Designing a minibinder against a MobA/VirD2-like nuclease domain

A phenylalanine stands out at this site, an aromatic ring on a target strand close to the strand that begins the chain. The target is a MobA/VirD2-like nuclease domain-containing protein from Pseudomonadota, and the binder is a 64-residue miniprotein. Every structure and binding effect here is computed, and however plausible, none has been measured.

Target sequence: MIIIASQRGGAAKLAAHLLNDRDNDHVELHEVSGFLSDTLDGALQEARAQSMGTRCDQYLFSVSLNPPETEKVDISVFEQAISRIEERMHLQDQPRVIVFHEKEGRRHAHCVWSRIDTKAMKAVNLPV

Starting binder: GPLFYVYKFRARVNPNGRMILTLIKRLAVPASSASADADDEDDDDDDEDYIDAIEEQMLEEEED

Predicted complex (target, then binder):
């Protein structure tokens, strides 16, 4: 499974992109965790609002999980991969959302963490 | 100034059932493109489009 990850902003654009089913046969919001909102847009807008108390412009960590085209990957495999990225990037205490996309019988996952540590009101330092 | 990164990982389950994450590539992105707090809905696109382009290249980098 290939995983592409980046720091980014643009909560509204990202939420709209992740929920857009124009290019996908099925879109499922699997998890919203650690946010007051229980919607994707509401959750990412919370992260944006919290970032305004910091100097962090790239307040999200966005990940796509892309299995080989020939494999159907169980949800538990995606969750294991998300957990390993979370540990690697020191994001275990951060709010997150998980979205599944299905296209032509292939499932892809997206996970987005807030980078804002609201207890400290600063960005989480991601390891290089 | 601070650098942002785009990461490419490979995830594999080893024989004992543990997920192993391997960093394949990491690109530094200059912070000069992440200047203003552009919360305008129309024109926050340049930074995100640039990152999106890098991500697409990294995903397809091996071959077609």
């Amino acid at each position: 499974m290939i995983i592409i990850a980046s720091q980014r902003g643009g909560a509204a654009k990202l939420a709209a992109h992740l929920l857009n089913d124009r290019d996908n046969d099925h879109v499922e919001l699997h998890e919203v965790s650690g946010f007051l909102s229980d919607t994707l847009d509401g959750a990412l807008q919370e992260a944006r609002a919290q970032s305004m108390g910091t100097r962090c412009d790239q307040y999200l960590f966005s990940v796509s999980l892309n299995p080989p085209e020939t494999e159907k990957v169980d949800i538990s495999v995606f969750e294991q991969a998300i957990s390993r990225i979370e540990e690697r990037m020191h994001l275990q205490d951060q709010p997150r959302v998980i979205v599944f996309h299905e296209k032509e019988g292939r499932r892809h996952a997206h996970c987005v963490w807030s980078r804002i540590d609201t207890k400290a009101m600063k960005a989480v330092n991601l390891p290089v | 100034g601070p650098l942002f990164y785009v990461y490419k990982f490979r995830a594999r389950v080893n024989p004992n059932g543990r997920m192993i994450l391997t960093l394949i590539k990491r690109l530094a992105v200059p912070a000069s493109s992440a200047s203003a707090d552009a919360d305008d809905e129309d024109d926050d696109d340049d930074d995100e489009d640039y990152i999106d382009a890098i991500e697409e290249q990294m995903l397809e980098e091996e071959e077609d």

That phenylalanine is target F61. In the starting model, the binder's first strand pairs with the target's opening strand, placing binder Y7 against F61. Its second strand lies against the target helix carrying R84 and R88, while its acidic helix faces target R8 and K13. Each round edits the best binder so far, the incumbent.

Round 1 makes D47L in the binder's helix, which the structural model says increases binding. The aspartate has no steady target contact, and the leucine only grazes target Q58. So small a contact explains little, though shedding charge from a crowded acidic stretch may help. This design becomes the incumbent.

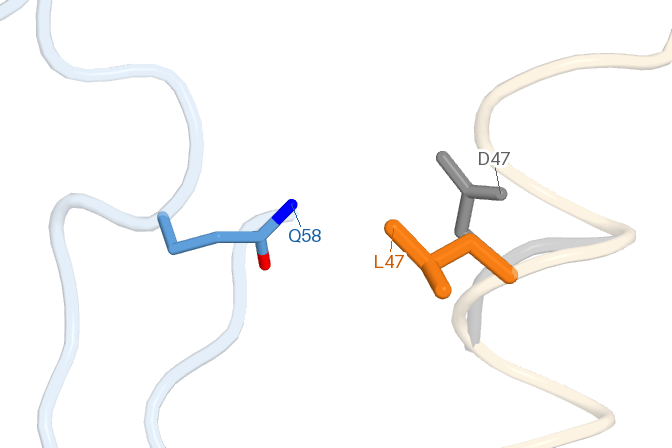
D47L beside target Q58, with the old side chain gray, the new one orange and target residues blue. Only one of the repeated predictions is pictured each time, with dashes for its possible hydrogen bonds; the text counts only contacts that most of the models share.

In round 2, introducing F9H and E48A is predicted to lower binding sharply. Binder F9, on the first strand, packs against target I3, I85 and R88, while E48, in the helix, hydrogen-bonds to the backbone of target G10. The variant has no reliable placement. Polar histidine may suit the isoleucines poorly, but the edits cannot be separated. Both are discarded.

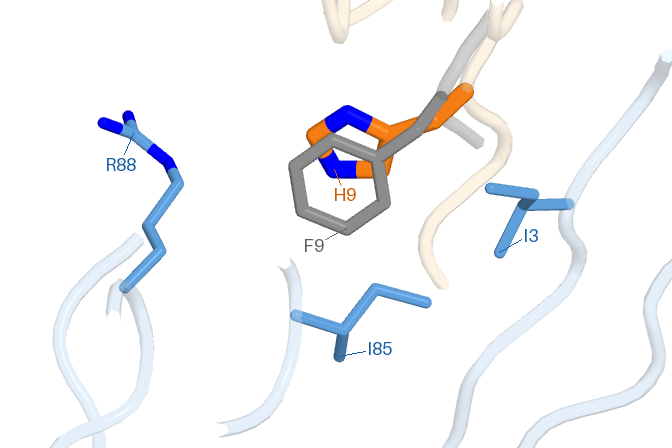
F9H with target I3, I85 and R88.

Round 3 evaluates I51E and E63M, which greatly hurt predicted binding. Binder I51 rests against target R8, and E63, in the tail, brushes target I2. Neither replacement holds a contact, and binder E55 loses its bonds to target S6 and R8. Although glutamate could pair with arginine, nonpolar packing may matter more here. The incumbent stays.

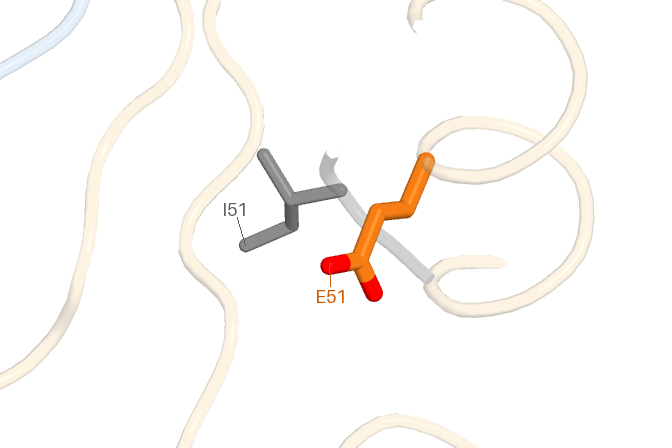
I51E, with the old binder laid onto the new pose and no target residue near enough to draw.

Round 4 brings V6Y and L21W, and according to the model, binding decreases steeply. Binder V6 touches target S6, and L21, on the second strand, lies against target R84, I85 and R88. With both enlarged, the binder finds no convincing position, perhaps through crowding. Neither edit is kept.

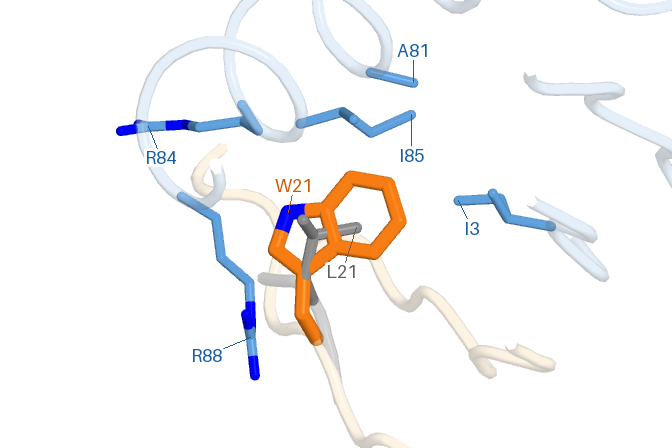
L21W with target I3, A81, R84, I85 and R88.

In round 5, introducing F9V is expected to lower binding. Valine preserves the backbone hydrogen bond with target I3 but loses the ring's packing on I3, I85 and R88. This lone edit suggests that strand pairing needs the support of a large hydrophobic side chain here. F9 stays.

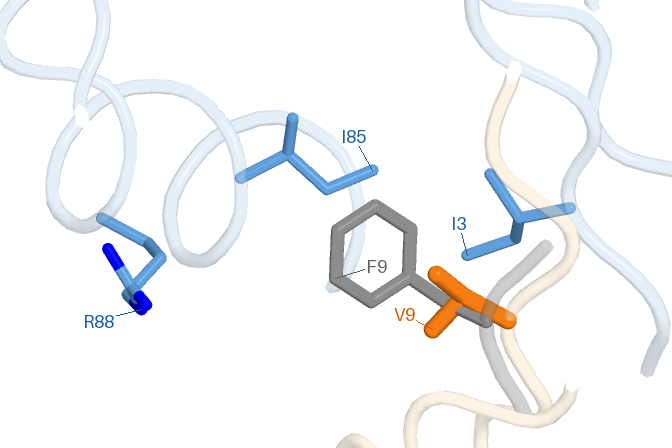
F9V with target I3, I85 and R88.

Round 6 evaluates E48S and L59F, which neither help nor hurt predicted binding. Serine trades the bond to target G10 for contact with target K13. Phenylalanine, near the end of the binder's helix, covers target I2, I4 and N66 just as leucine does, so either hydrophobe seems adequate. The incumbent stands.

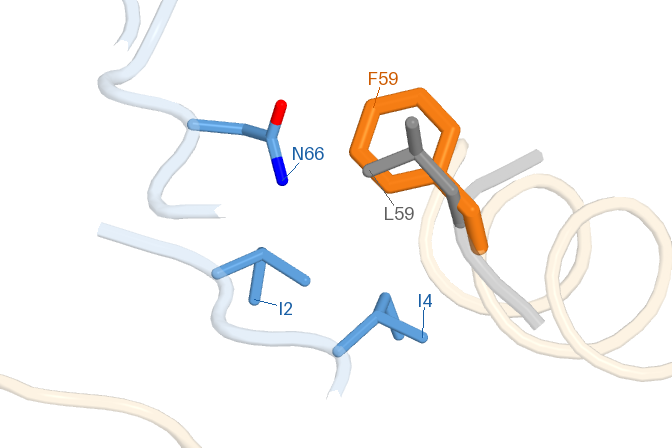
L59F with target I2, I4 and N66.

Round 7 makes R18N on the second strand, and according to the model, binding is essentially unaffected. Arginine sits near the like charge of target R84, whereas asparagine has no lasting contact. Any repulsion is apparently minor, and the edit is not adopted.

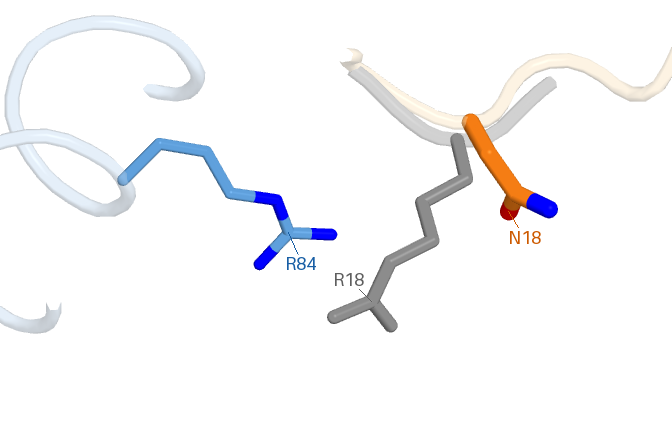
R18N with target R84.

In round 8, introducing E48D and L59K is predicted to lower binding. The shorter aspartate loses the bond to target G10 and only skims the region from R8 to K13. Lysine keeps target N66 but leaves I2 and I4. Since round 6 tolerates losing the G10 bond, the missing hydrophobic cover is the likelier cause. Both edits are dropped.

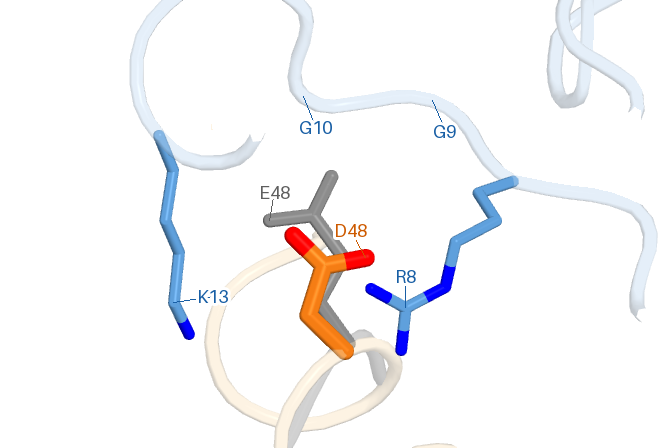
E48D with target R8, G9, G10 and K13.

Round 9 evaluates Y7F and L59V, which hurt computed binding. Phenylalanine retains tyrosine's packing on target A5, F61 and M89 and adds V128, but has no hydroxyl to bond to the backbone of target P127. Valine reaches target I4 but misses I2 and N66. Either loss could contribute, and the incumbent remains.

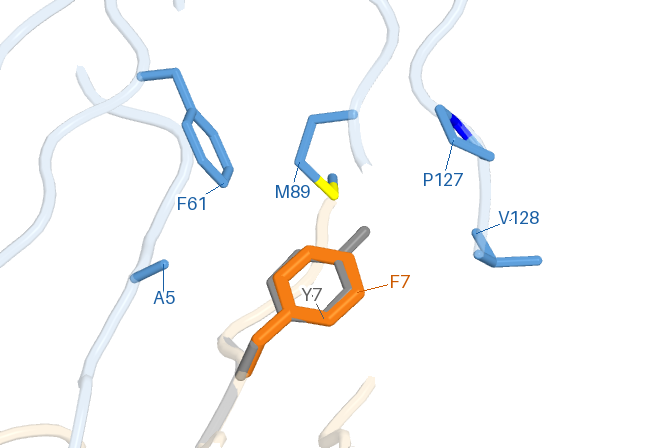
Y7F with target A5, F61, M89, P127 and V128.

Round 10 combines Y5L and E48P, and the model shows a large decrease in binding. On the first strand, leucine still pairs with target Q7 but gives up tyrosine's contact with target V128. Proline touches target K13 instead of bonding to G10 and, lacking an amide hydrogen, may disturb the binder's helix. The pair is set aside.

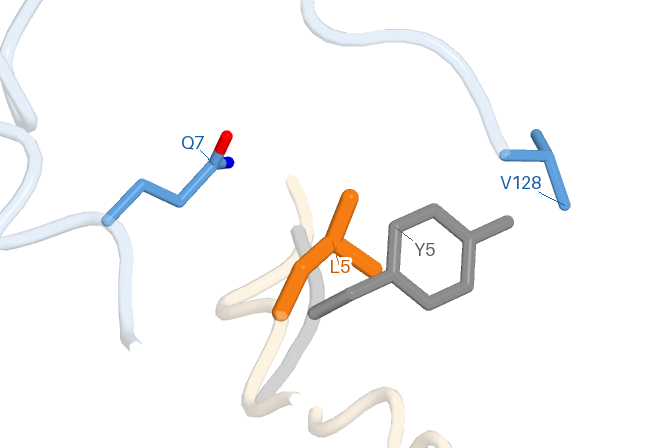
Y5L with target Q7 and V128.

In round 11, introducing A11F should leave predicted binding intact. The backbone bond with target M1 persists, and the ring adds packing on target M1, Q80, A81 and R84. Binder M19 loses target A81, however, so the ring may partly replace existing contact. Alanine stays.

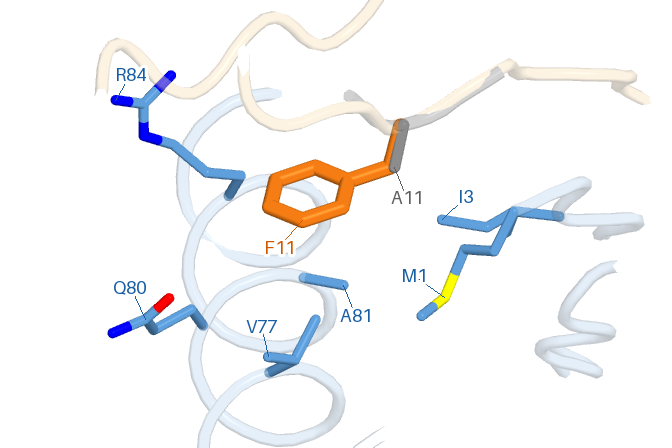
A11F with target M1, I3, V77, Q80, A81 and R84.

Round 12 evaluates L47I, which makes no real difference to predicted binding. Both isomers only graze target Q58, so branching probably matters little at this edge. Leucine is retained.

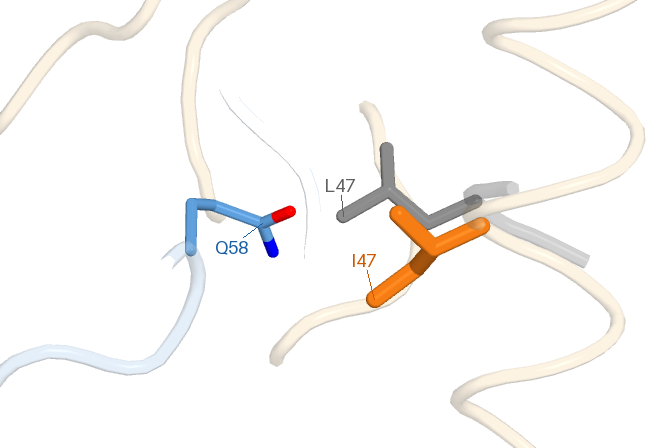
L47I with target Q58.

Round 13 makes M19Q and D52R, and according to the model, binding is about unchanged. On the second strand, glutamine loses methionine's packing on target R84 but hydrogen-bonds to the backbone of target A81. In the helix, arginine replaces a salt bridge to target R8 with a like-charge approach, yet bonds to and packs on target H17. Gains may offset losses, and neither edit carries forward.

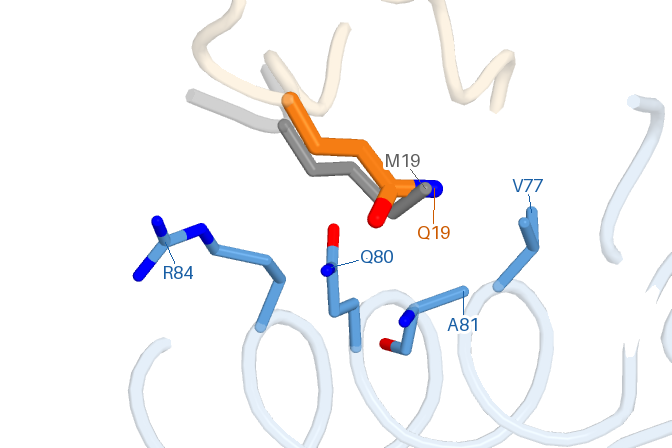
M19Q with target V77, Q80, A81 and R84.

In round 14, introducing F4L and Y7G is expected to lower binding severely. In the incumbent, F4 lies against target Q7 and Q58, and Y7 against target A5, F61 and M89. The variant cannot be placed with confidence. Glycine removes the side chain and loosens the strand, making it the likelier cause, though it is not tested alone. Both are discarded.

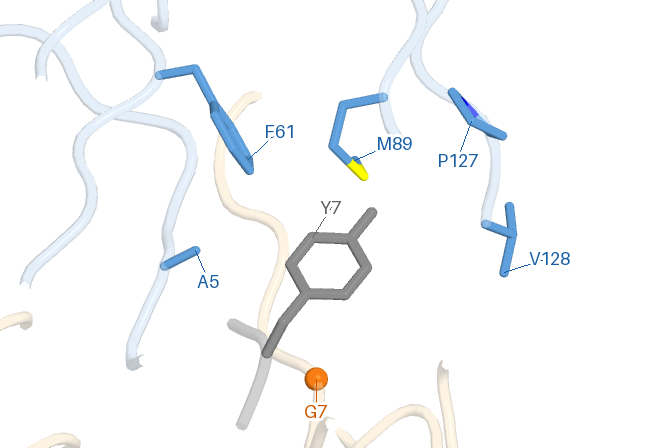
Y7G, laid onto the earlier design's pose, with target A5, F61, M89, P127 and V128.

Round 15 evaluates Y5N and L21V, which leave computed binding much as it is. Asparagine gives up target V128 but adds hydrogen bonding to target Q7. Valine keeps target R84 and I85 while losing R88. The binder can apparently spare the Y5 ring, which points toward proline as the trouble in round 10. The incumbent holds.

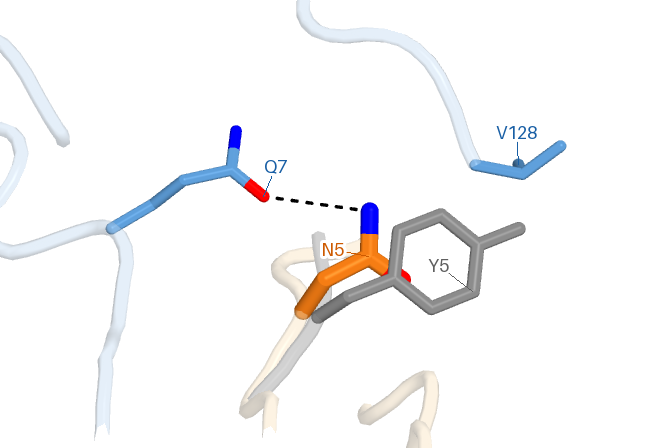
Y5N with target Q7 and V128.

Round 16 makes Y7W and D44Q, and according to the model, binding increases. Tryptophan keeps target A5, F61 and M89 and extends onto S6 and Q7, while giving up the bond to P127. Helix position 44 has no steady contact before or after. The broader ring is the probable source of the gain, although reduced charge may contribute. Losing the P127 bond is evidently tolerable, which casts suspicion on L59V in round 9. This design becomes the incumbent.

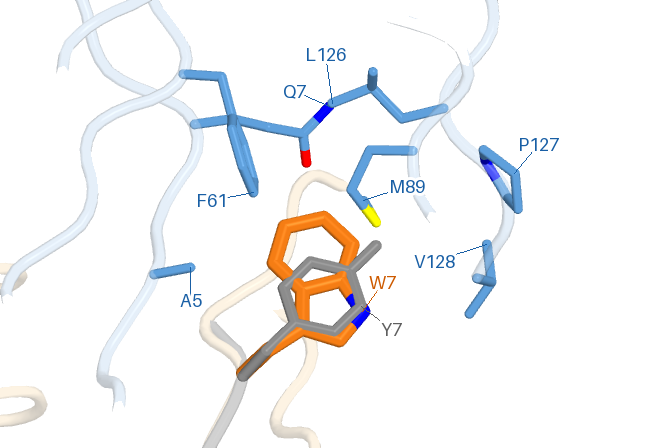
Y7W with target A5, Q7, F61, M89, L126, P127 and V128.

In round 17, introducing F4T and E62A is predicted to raise binding. Threonine exchanges the ring's packing on target Q7 and Q58 for hydrogen bonds to the side chain and backbone of Q7, a plausible fit for this polar spot. Position 62, in the tail, holds no contact either way. Binder Q44 also gains a bond to target Q58, while Y5 loses one to Q7. Both edits are kept, with the credit unresolved.

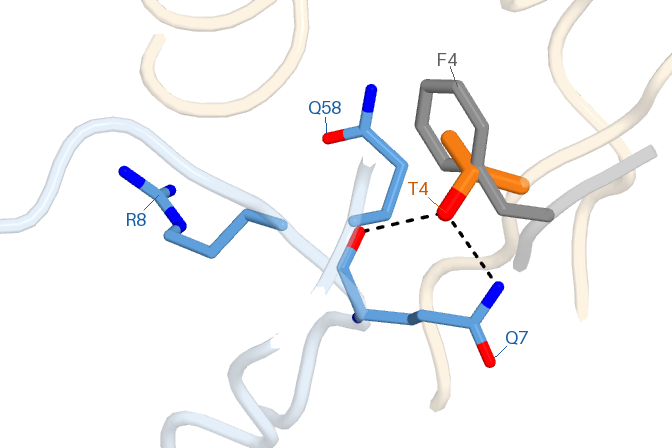
F4T with target Q7, R8 and Q58.

The best design overall carries F4T, Y7W, D44Q, D47L and E62A. It is predicted to bind far better than the start, with a confidently modelled interface.

Final binder: GPLTYVWKFRARVNPNGRMILTLIKRLAVPASSASADADDEDDQDDLEDYIDAIEEQMLEEAED

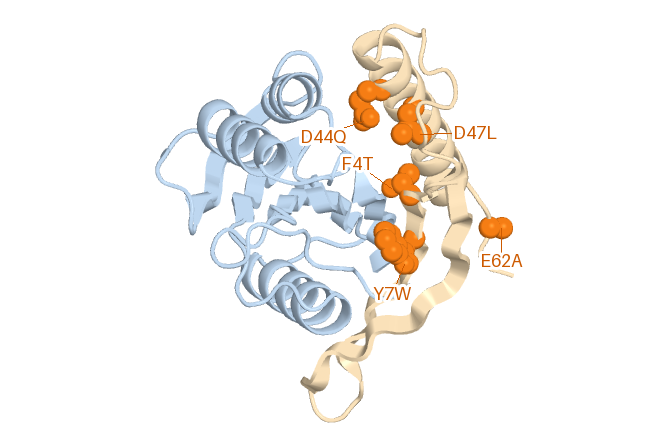
The final complex, target pale blue and binder pale orange, with side chains that differ from the start as orange spheres.

The predictions favor a binder whose first strand pairs with target M1, I3, A5 and Q7. Along it, they favor a large aromatic at position 7 against target F61 and M89, phenylalanine at 9 against target I3, I85 and R88, and a small hydrogen-bonding residue at 4 beside target Q7. Position 7 and position 4 are supported only by paired edits.

In the binder's helix, the favored designs have leucine or phenylalanine at 59 over target I2 and I4, and keep I51 and E55 against target R8. They also shed acidic side chains that lack partners. Binder positions 11, 18 and 19 look permissive. The predictions argue against shrinking position 9 and, less directly, against glycine at 7, a short or charged residue at 59, glutamate at 51, proline in the helix, and enlarging 6 and 21 together.